Interface edits in a minibinder against scallop thioredoxin

A tryptophan immediately ahead of the redox-active Cys-Gly-Pro-Cys motif is the most distinctive residue of this site on thioredoxin from Pectinidae, the scallops. The binder is an 83-residue miniprotein. All structures are models, and whether an edit strengthens, weakens or maintains binding is decided by computation rather than experiment.

Target sequence: MKDVYNMEQFETILREAGNKLVVVDFKATWCGPCKAIGPVYKNMAENEEYKNVVFCTVDVDEAPEVAEEYEVEMMPAFMFFKNGKKIKEILGANKDKIKSFIEETM

Starting binder: GINMVKEKIKKVIKELIPDLPDEEIDEIIKQAKNPEDLLYYVSEAAMIYSGDPGQAKVSLRKMKRLRRLAEEYFEEKEKEEEQ

This is the structural model for those sequences.
């Protein structure tokens, strides 16, 4: 799982991912719903079945420029990228919706 | 003053969680020891009072506004305690 601290780092991750699905969890340490889904997201990132998916995290306080670039308005927000382009956004701590989209798209 | 900041905090909390009773808002503010506690307790309450905890989410803009107010509130509270 990759922690993202700035736009240059994130753009490199997107470029190096090629056609792999990239998932980004936008979060904050003070965000209860973010903390509630955090273990589920980490478990997905460590799951062998998803080894070809690139999992990222962005803390909106540590990387505010990334949160601003992607216009994060609600947290947690999960954004999905393929071939350098955002293809989906899922708002809230909805583990089933996130898991389903990963499995349909990976 | 501190009372005006507290009222602004309560207004933001009510905007975030319209169904949260005033008594619980007062308790959250009373229990928080610092701005981080306040943000965490408010976001936890938002999760509890959502109609669907599995889809719980909070507005980043409102939480940032709350953080600024909380920093002001706890700074003023600290000054009063030093007197």
């Amino acid at each position: 799982m990759k922690d993202v601290y700035n736009m240059e780092q994130f753009e490199t991750i997107l470029r190096e991912a090629g056609n792999k699905l990239v998932v980004v969890d936008f979060k904050a340490t003070w965000c209860g719903p973010c903390k509630a889904i955090g273990p589920v997201y980490k478990n997905m990132a460590e799951n062998e079945e998803y080894k070809n998916v690139v999992f990222c995290t962005v803390d909106v306080d540590e990387a505010p420029e990334v949160a601003e670039e992607y216009e994060v308005e609600m947290m947690p927000a999960f954004m999905f990228f393929k071939n350098g382009k955002k293809i989906k956004e899922i708002l809230g701590a909805n583990k089933d919706k996130i898991k389903s989209f990963i499995e349909e798209t990976m | 003053g501190i009372n005006m900041v507290k009222e602004k905090i309560k207004k933001v909390i009510k905007e975030l969680i319209p169904d949260l009773p005033d008594e619980e808002i007062d308790e959250i503010i009373k229990q928080a020891k610092n701005p981080e506690d306040l943000l965490y307790y408010v976001s936890e309450a938002a999760m509890i009072y959502s109609g669907d905890p599995g889809q719980a989410k909070v507005s980043l803009r409102k939480m940032k506004r709350l953080r600024r107010l909380a920093e002001e509130y706890f700074e003023e509270k600290e000054k009063e305690e030093e007197q």

In the starting model, binder helices 3 and 4 flank that tryptophan, target W30, and helix 3 also covers target C31 to A36. The binder loop between these helices, including positions 54 to 59, forms backbone hydrogen bonds with target M75, A93 and N94. Every edit is to the binder and is made on the running best, initially the starting design.

Round 1 makes Y40E and S43K in helix 3 and K57R in the loop. Y40 rests on target G32 and K35, S43 hydrogen-bonds to the backbone of target W30 and G32, and K57 lies against target M74, L91 and G92. Predicted binding is reduced. K43 gains a salt bridge to target D61 but gives up the backbone bonds, E40 has no steady partner, and R57 keeps only target M74. The new ion pair apparently cannot replace the close fit that is lost.

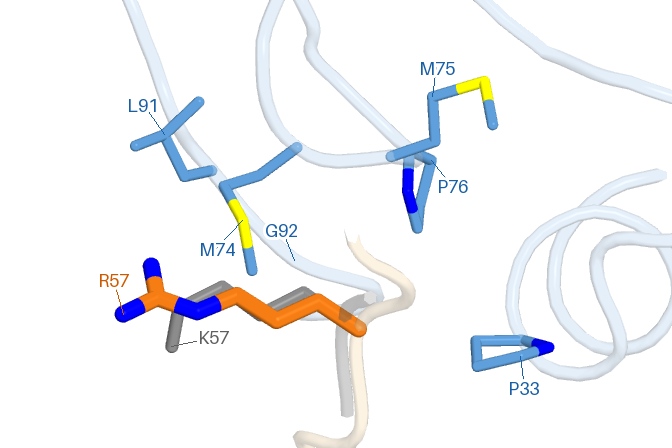
K57R near target M74, L91 and G92, with the old side chain in gray, the new one in orange and target residues in blue. Dashes in these pictures mark polar contacts in a single prediction; the discussion ignores those that don't recur across predictions.

Round 2 combines E36S, A56I and R67K. E36 in helix 3 hydrogen-bonds to target T29, loop residue A56 touches target P33 and the A93 backbone, and R67 in helix 4 lies on target W30 while pairing with target D61. Predicted binding is greatly reduced. I56 retains the alanine's contacts, but S36 and K67 lose theirs. Lysine keeps the charge yet lacks arginine's reach and flat guanidinium group, which may matter here.

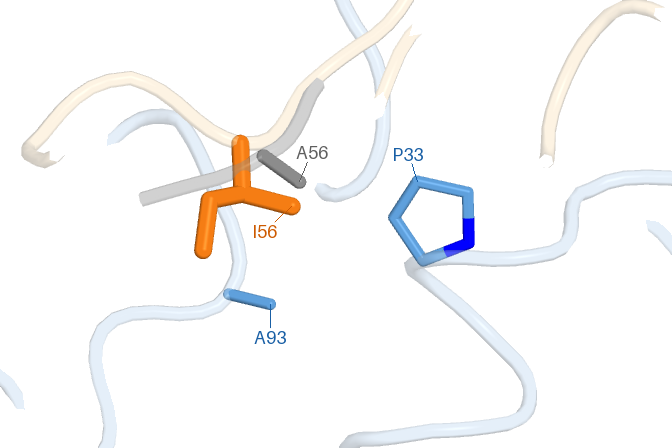
A56I beside target P33 and A93.

Round 3 introduces Y40R, S59G and R61M. Y40 covers target G32 and K35, whereas S59 in the loop and R61 in helix 4 only graze the target around E73. The result is reduced predicted binding. R40 merely brushes target W30 and K35, and the other two positions remain marginal. Positive charge near target K35, or a loop loosened by glycine, could be responsible.

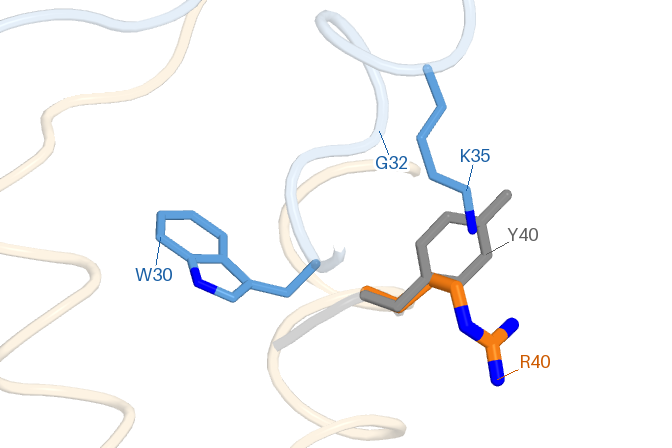
Y40R with target W30, G32 and K35.

Round 4 tests L39I, A56S and R67Y. L39 in helix 3 and R67 both meet target W30, R67 also pairs with target D61, and A56 sits on target P33. Predicted binding is sharply reduced. I39 and S56 keep their contacts, but Y67 finds none, and binder E36 loses its bond to target T29. A neutral ring cannot form the salt bridge, which again points toward position 67.

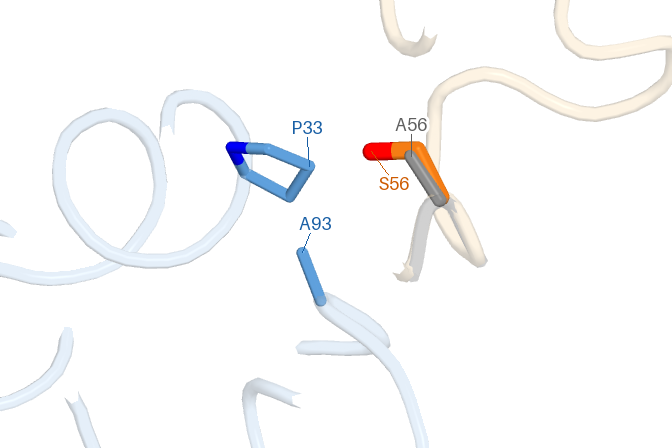
A56S next to target P33 and A93.

Round 5 makes three loop edits, I17V, K57V and S59D. I17 has no steady target contact, K57 lies against target M74, L91 and G92, and S59 skims target E73 and M74. Predicted binding is improved, and this design becomes the running best with all three edits. V57 nestles among target M74, M75 and L91, D59 rests on target M74, and V17 stays off the interface. The backbone bond to target A93 shifts from binder A56 to G54. Valine plausibly suits this nonpolar patch and favors an extended backbone, although its contribution is not isolated.

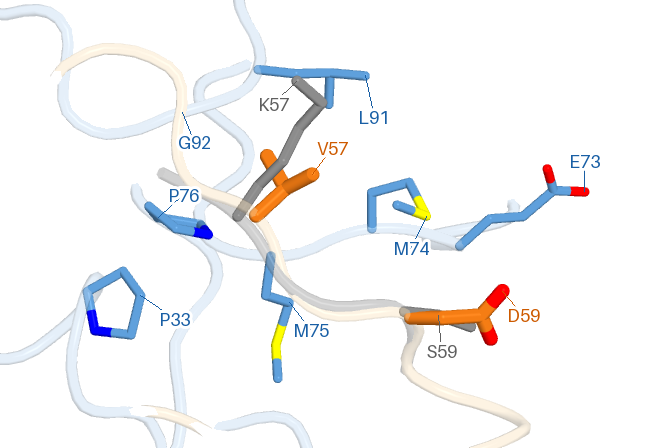
K57V and S59D with target E73, M74, M75 and L91.

Round 6 applies M47L, V57T and V58Y. M47 in helix 3 touches target P33, V57 occupies the patch formed by target M74, M75 and L91, and V58 meets target M75 through both packing and a backbone bond. A large reduction in predicted binding follows. L47 stays on target P33, while T57 loses target M75. Y58 keeps its backbone bond but packs against target C31 and P33 instead, so its ring may crowd the center of the site.

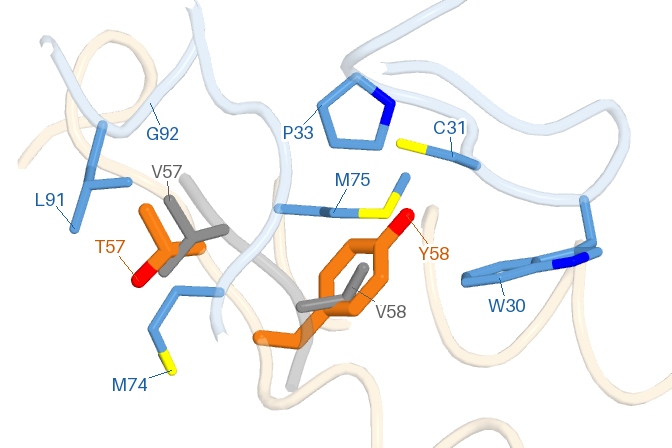
V58Y and V57T among target C31, P33, M74, M75 and L91.

Round 7 edits the loop with G54N, Q55F and V57Y. G54 bonds to the backbone of target A93 and N94, Q55 lightly touches target L91, G92 and N94, and V57 contacts target M74, M75 and L91. Predicted binding is reduced. F55 settles on target N94, the bond to target A93 returns to binder A56, and Y57 trades target M75 and L91 for G92. The patch seems to fit a compact side chain better than a ring.

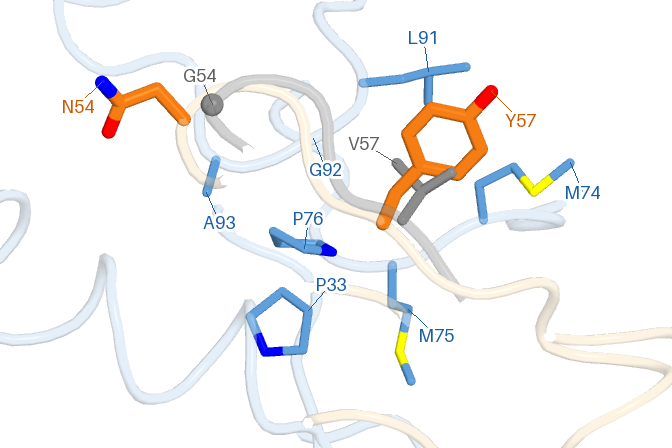
V57Y and G54N near target M74, M75, L91, G92 and A93.

Round 8 consists of E36D, D59N and M63L. E36 now only skirts target T29 and W30, D59 rests on target M74, and M63 in helix 4 lies on target W30. These edits reduce predicted binding greatly. D36 touches target W30, and N59 and L63 keep the same partners, though binder V57 loses target M75 and G54 its bond to target A93. These modest shifts do not explain so large a drop.

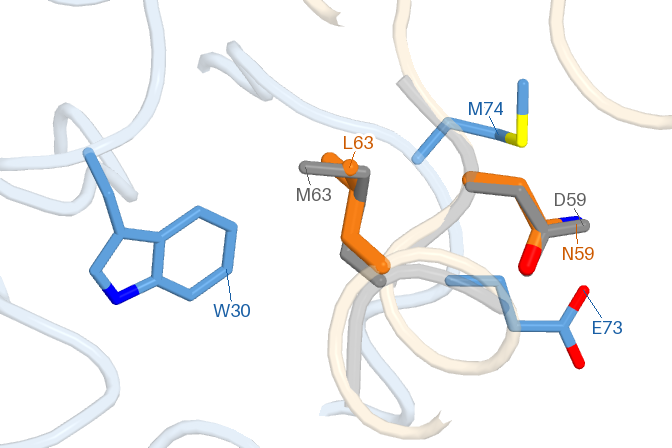
D59N and M63L with target W30, E73 and M74.

Round 9 brings in L39F, S43Y and G54S. L39 contacts target W30, S43 sits against target C31 while bonding to the neighboring backbone, and G54 bonds to target A93 and N94. Predicted binding is severely reduced. The complex cannot be modelled reliably, so the new contacts are unknown. A tyrosine probably cannot fit where serine approaches the target so closely.

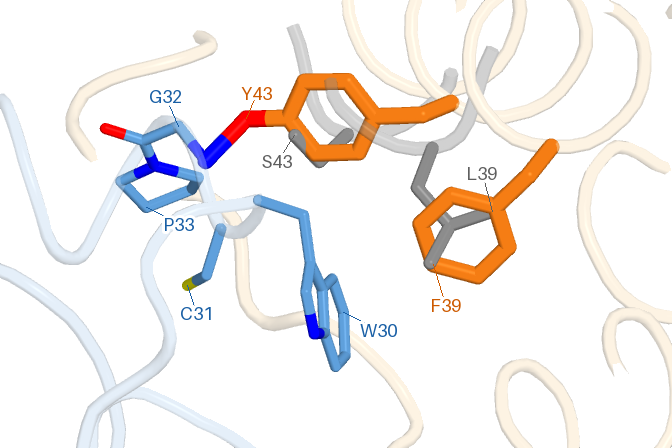
S43Y and L39F by target W30, C31, G32 and P33.

Round 10 makes E36A, Y40F and A56I. E36 grazes target T29 and W30, Y40 spans target W30, G32 and K35, and A56 touches target P33. Here predicted binding is reduced. A36 leaves the interface and F40 loses target W30. I56 takes over the bond to target A93 as binder G54 rearranges. Thinner coverage of the tryptophan is one possible cause.

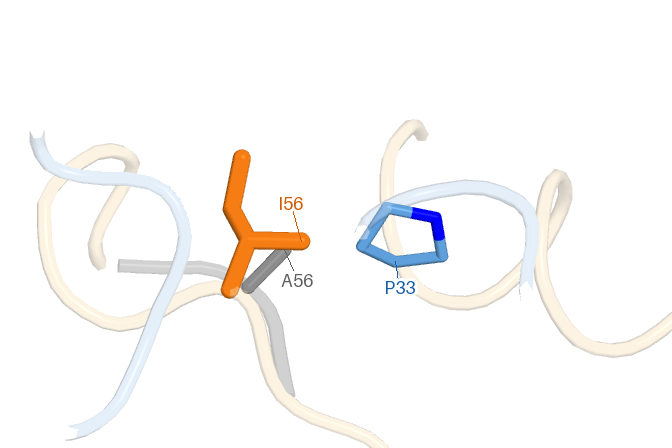
A56I beside target P33.

Round 11 joins L39Y, E44D and R67K. L39 and R67 flank target W30, R67 pairs with target D61, and E44 in helix 3 rests on target G32. Predicted binding is much reduced. Y39 stays on the tryptophan and D44 forms a salt bridge with target K35, but binder Y40 loses target G32 and K35. K67 detaches as in round 2, strengthening the inference that positive charge alone is insufficient there.

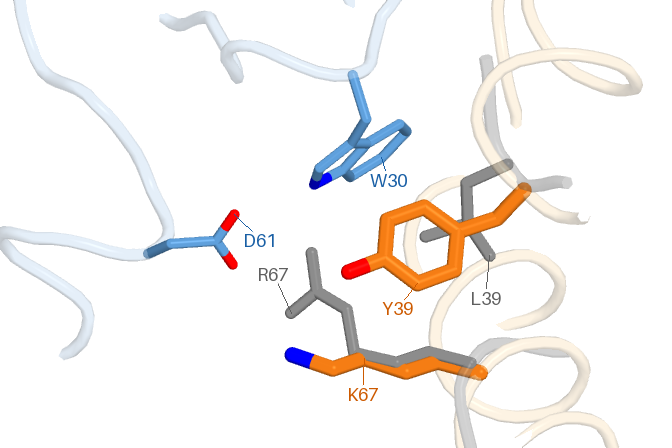
R67K and L39Y with target W30 and D61.

Round 12 tries I2S, Y40D and V57T. I2 in helix 1 is off the interface, Y40 spans target W30, G32 and K35, and V57 lies on target M74, M75 and L91. Predicted binding is reduced. S2 makes no contact, D40 swaps the ring's packing for a salt bridge to target K35, and T57 keeps all the valine's partners. Threonine has valine's shape, but its hydroxyl may be costly among nonpolar neighbors.

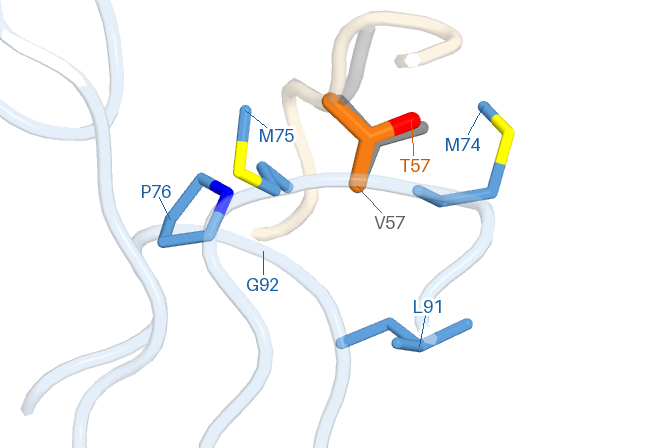
V57T against target M74, M75 and L91.

Round 13 introduces E36W, E44D and Q55L. E44 rests on target G32, while E36 lies loosely by target T29 and W30, and Q55 by target L91, G92 and N94. The combination reduces predicted binding. W36 packs against target W30, the shorter D44 only brushes target G32, and L55 remains peripheral. The contacts offer no clear cause, but an added ring beside the tryptophan does not guarantee a gain.

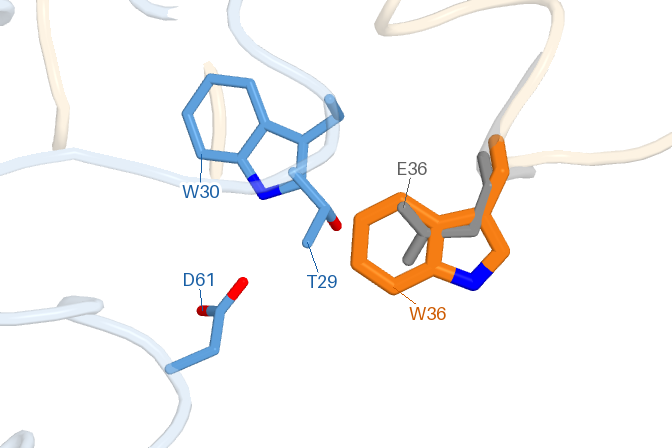
E36W near target T29, W30 and D61.

Round 14 comprises Y40W, S43E and Q55N. Y40 covers target W30, G32 and K35, S43 bonds to the backbone of target W30 and G32, and Q55 skims the target near N94. Predicted binding is reduced by a wide margin, and no dependable arrangement of the complex emerges. Like lysine and tyrosine, glutamate may be too large for position 43, though W40 could also interfere.

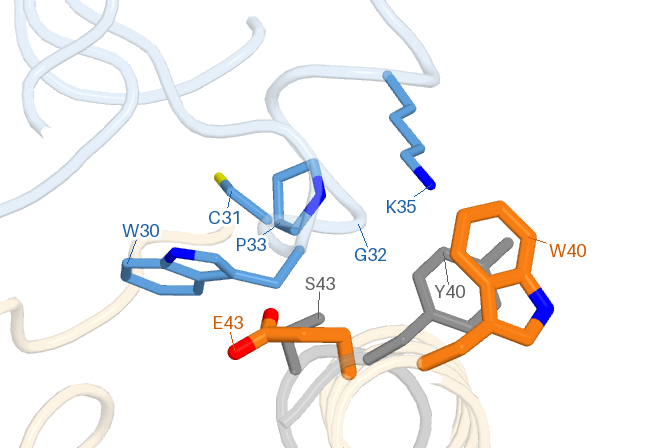
S43E and Y40W by target W30, C31, G32 and K35.

Round 15 makes E36Y, Y40S and K64M. E36 grazes target T29 and W30, Y40 covers target W30, G32 and K35, and K64 in helix 4 has no steady partner. Predicted binding is improved, and all three edits pass into the new running best. Y36 packs against target T29 and W30 and hydrogen-bonds to the T29 backbone, a bond W36 did not make. M64 also reaches target W30. S40 contributes little contact, but binder E44 now pairs with target K35. Fuller enclosure of the tryptophan likely outweighs the loss of the ring at position 40.

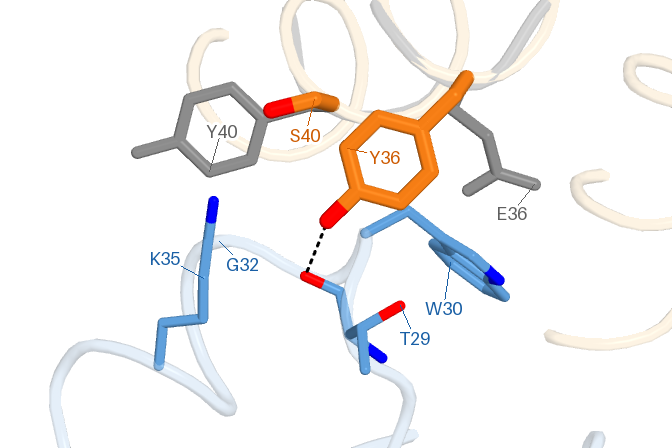
E36Y and Y40S with target T29, W30, G32 and K35.

Round 16 tests A46K, M47L and R61K. A46 in helix 3 is off the interface, M47 covers target G32 and P33, and R61 grazes target E73. Predicted binding is essentially unchanged, and the running best stands. L47 keeps target P33, K46 makes no contact, and K61 stays marginal. Leucine appears adequate at position 47, suggesting that the loss in round 6 came mainly from the loop edits.

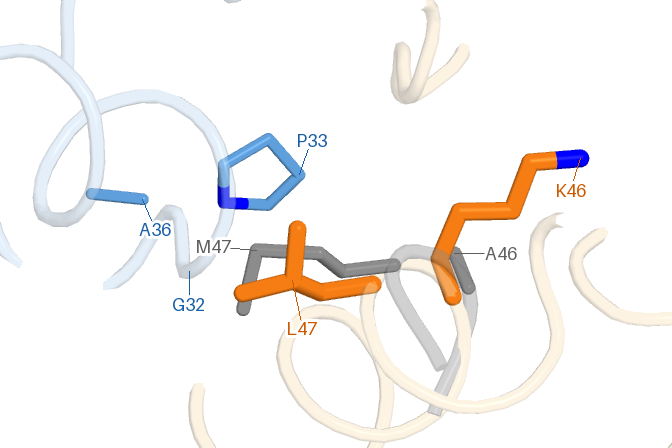
M47L and A46K near target G32, P33 and A36.

Round 17 applies S40K, L60R and R67G. S40 brushes target W30 and K35, and R67 pairs with target D61. L60 in helix 4 contacts target W30, V60, V72 and M75 and bonds to the target E73 backbone. Predicted binding is reduced. R60 gains a salt bridge to target E68 and a bond to the target V72 backbone but leaves target W30, as does binder M64. G67 loses its salt bridge, and with the still marginal K40 nearby, binder E44 no longer pairs with target K35. The new polar contacts seem not to repay these losses.

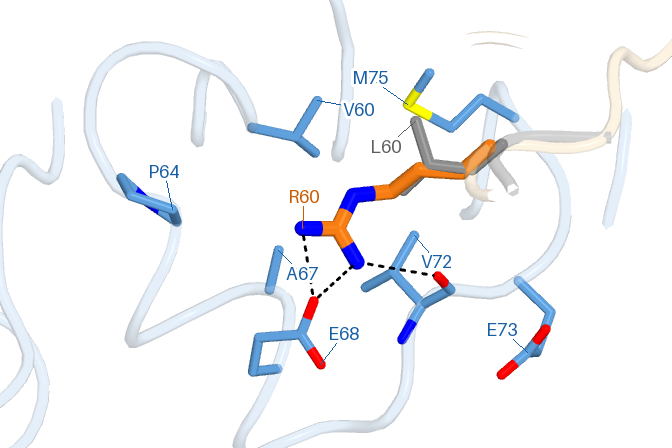
L60R among target V60, E68, V72, E73 and M75.

The best design overall is that of round 15, carrying I17V, E36Y, Y40S, K57V, S59D and K64M. Its predicted binding is greatly improved over the start, and its interface is modelled with confidence.

Final binder: GINMVKEKIKKVIKELVPDLPDEEIDEIIKQAKNPYDLLSYVSEAAMIYSGDPGQAVVDLRKMMRLRRLAEEYFEEKEKEEEQ

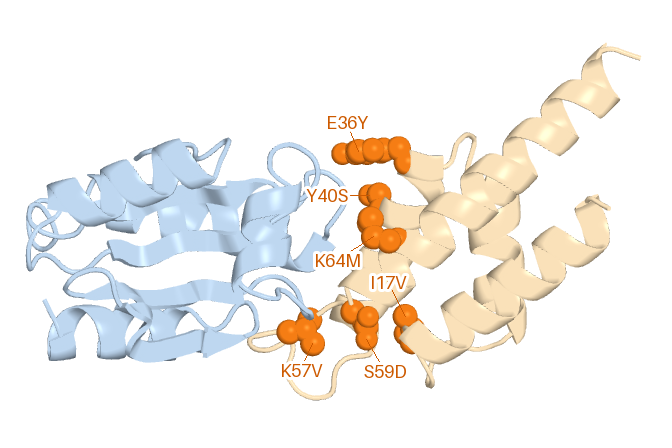
The final complex, with the target in pale blue, the binder in pale orange and side chains that differ from the start as orange spheres.

The predictions favor a binder that surrounds target W30 with nonpolar side chains, here L39, L60, M63 and M64, plus a tyrosine at 36 that also bonds to the target T29 backbone. They favor serine at 43 against the active-site backbone, methionine or leucine at 47 over target P33, and compact valines at 57 and 58 around target M75. Backbone bonds from binder G54, V58 and L60 to target N94, M75 and E73 secure the loop region, with D59 resting on target M74. Salt bridges from binder R67 to target D61 and from binder E44 to target K35 complete the interface.

Because edits were always made in groups, the cautions are inferences. The predictions disfavor larger residues at 43, a ring at 58, polar or bulky residues at 57, charge at 40 or 60, and replacing arginine at 67, even with lysine.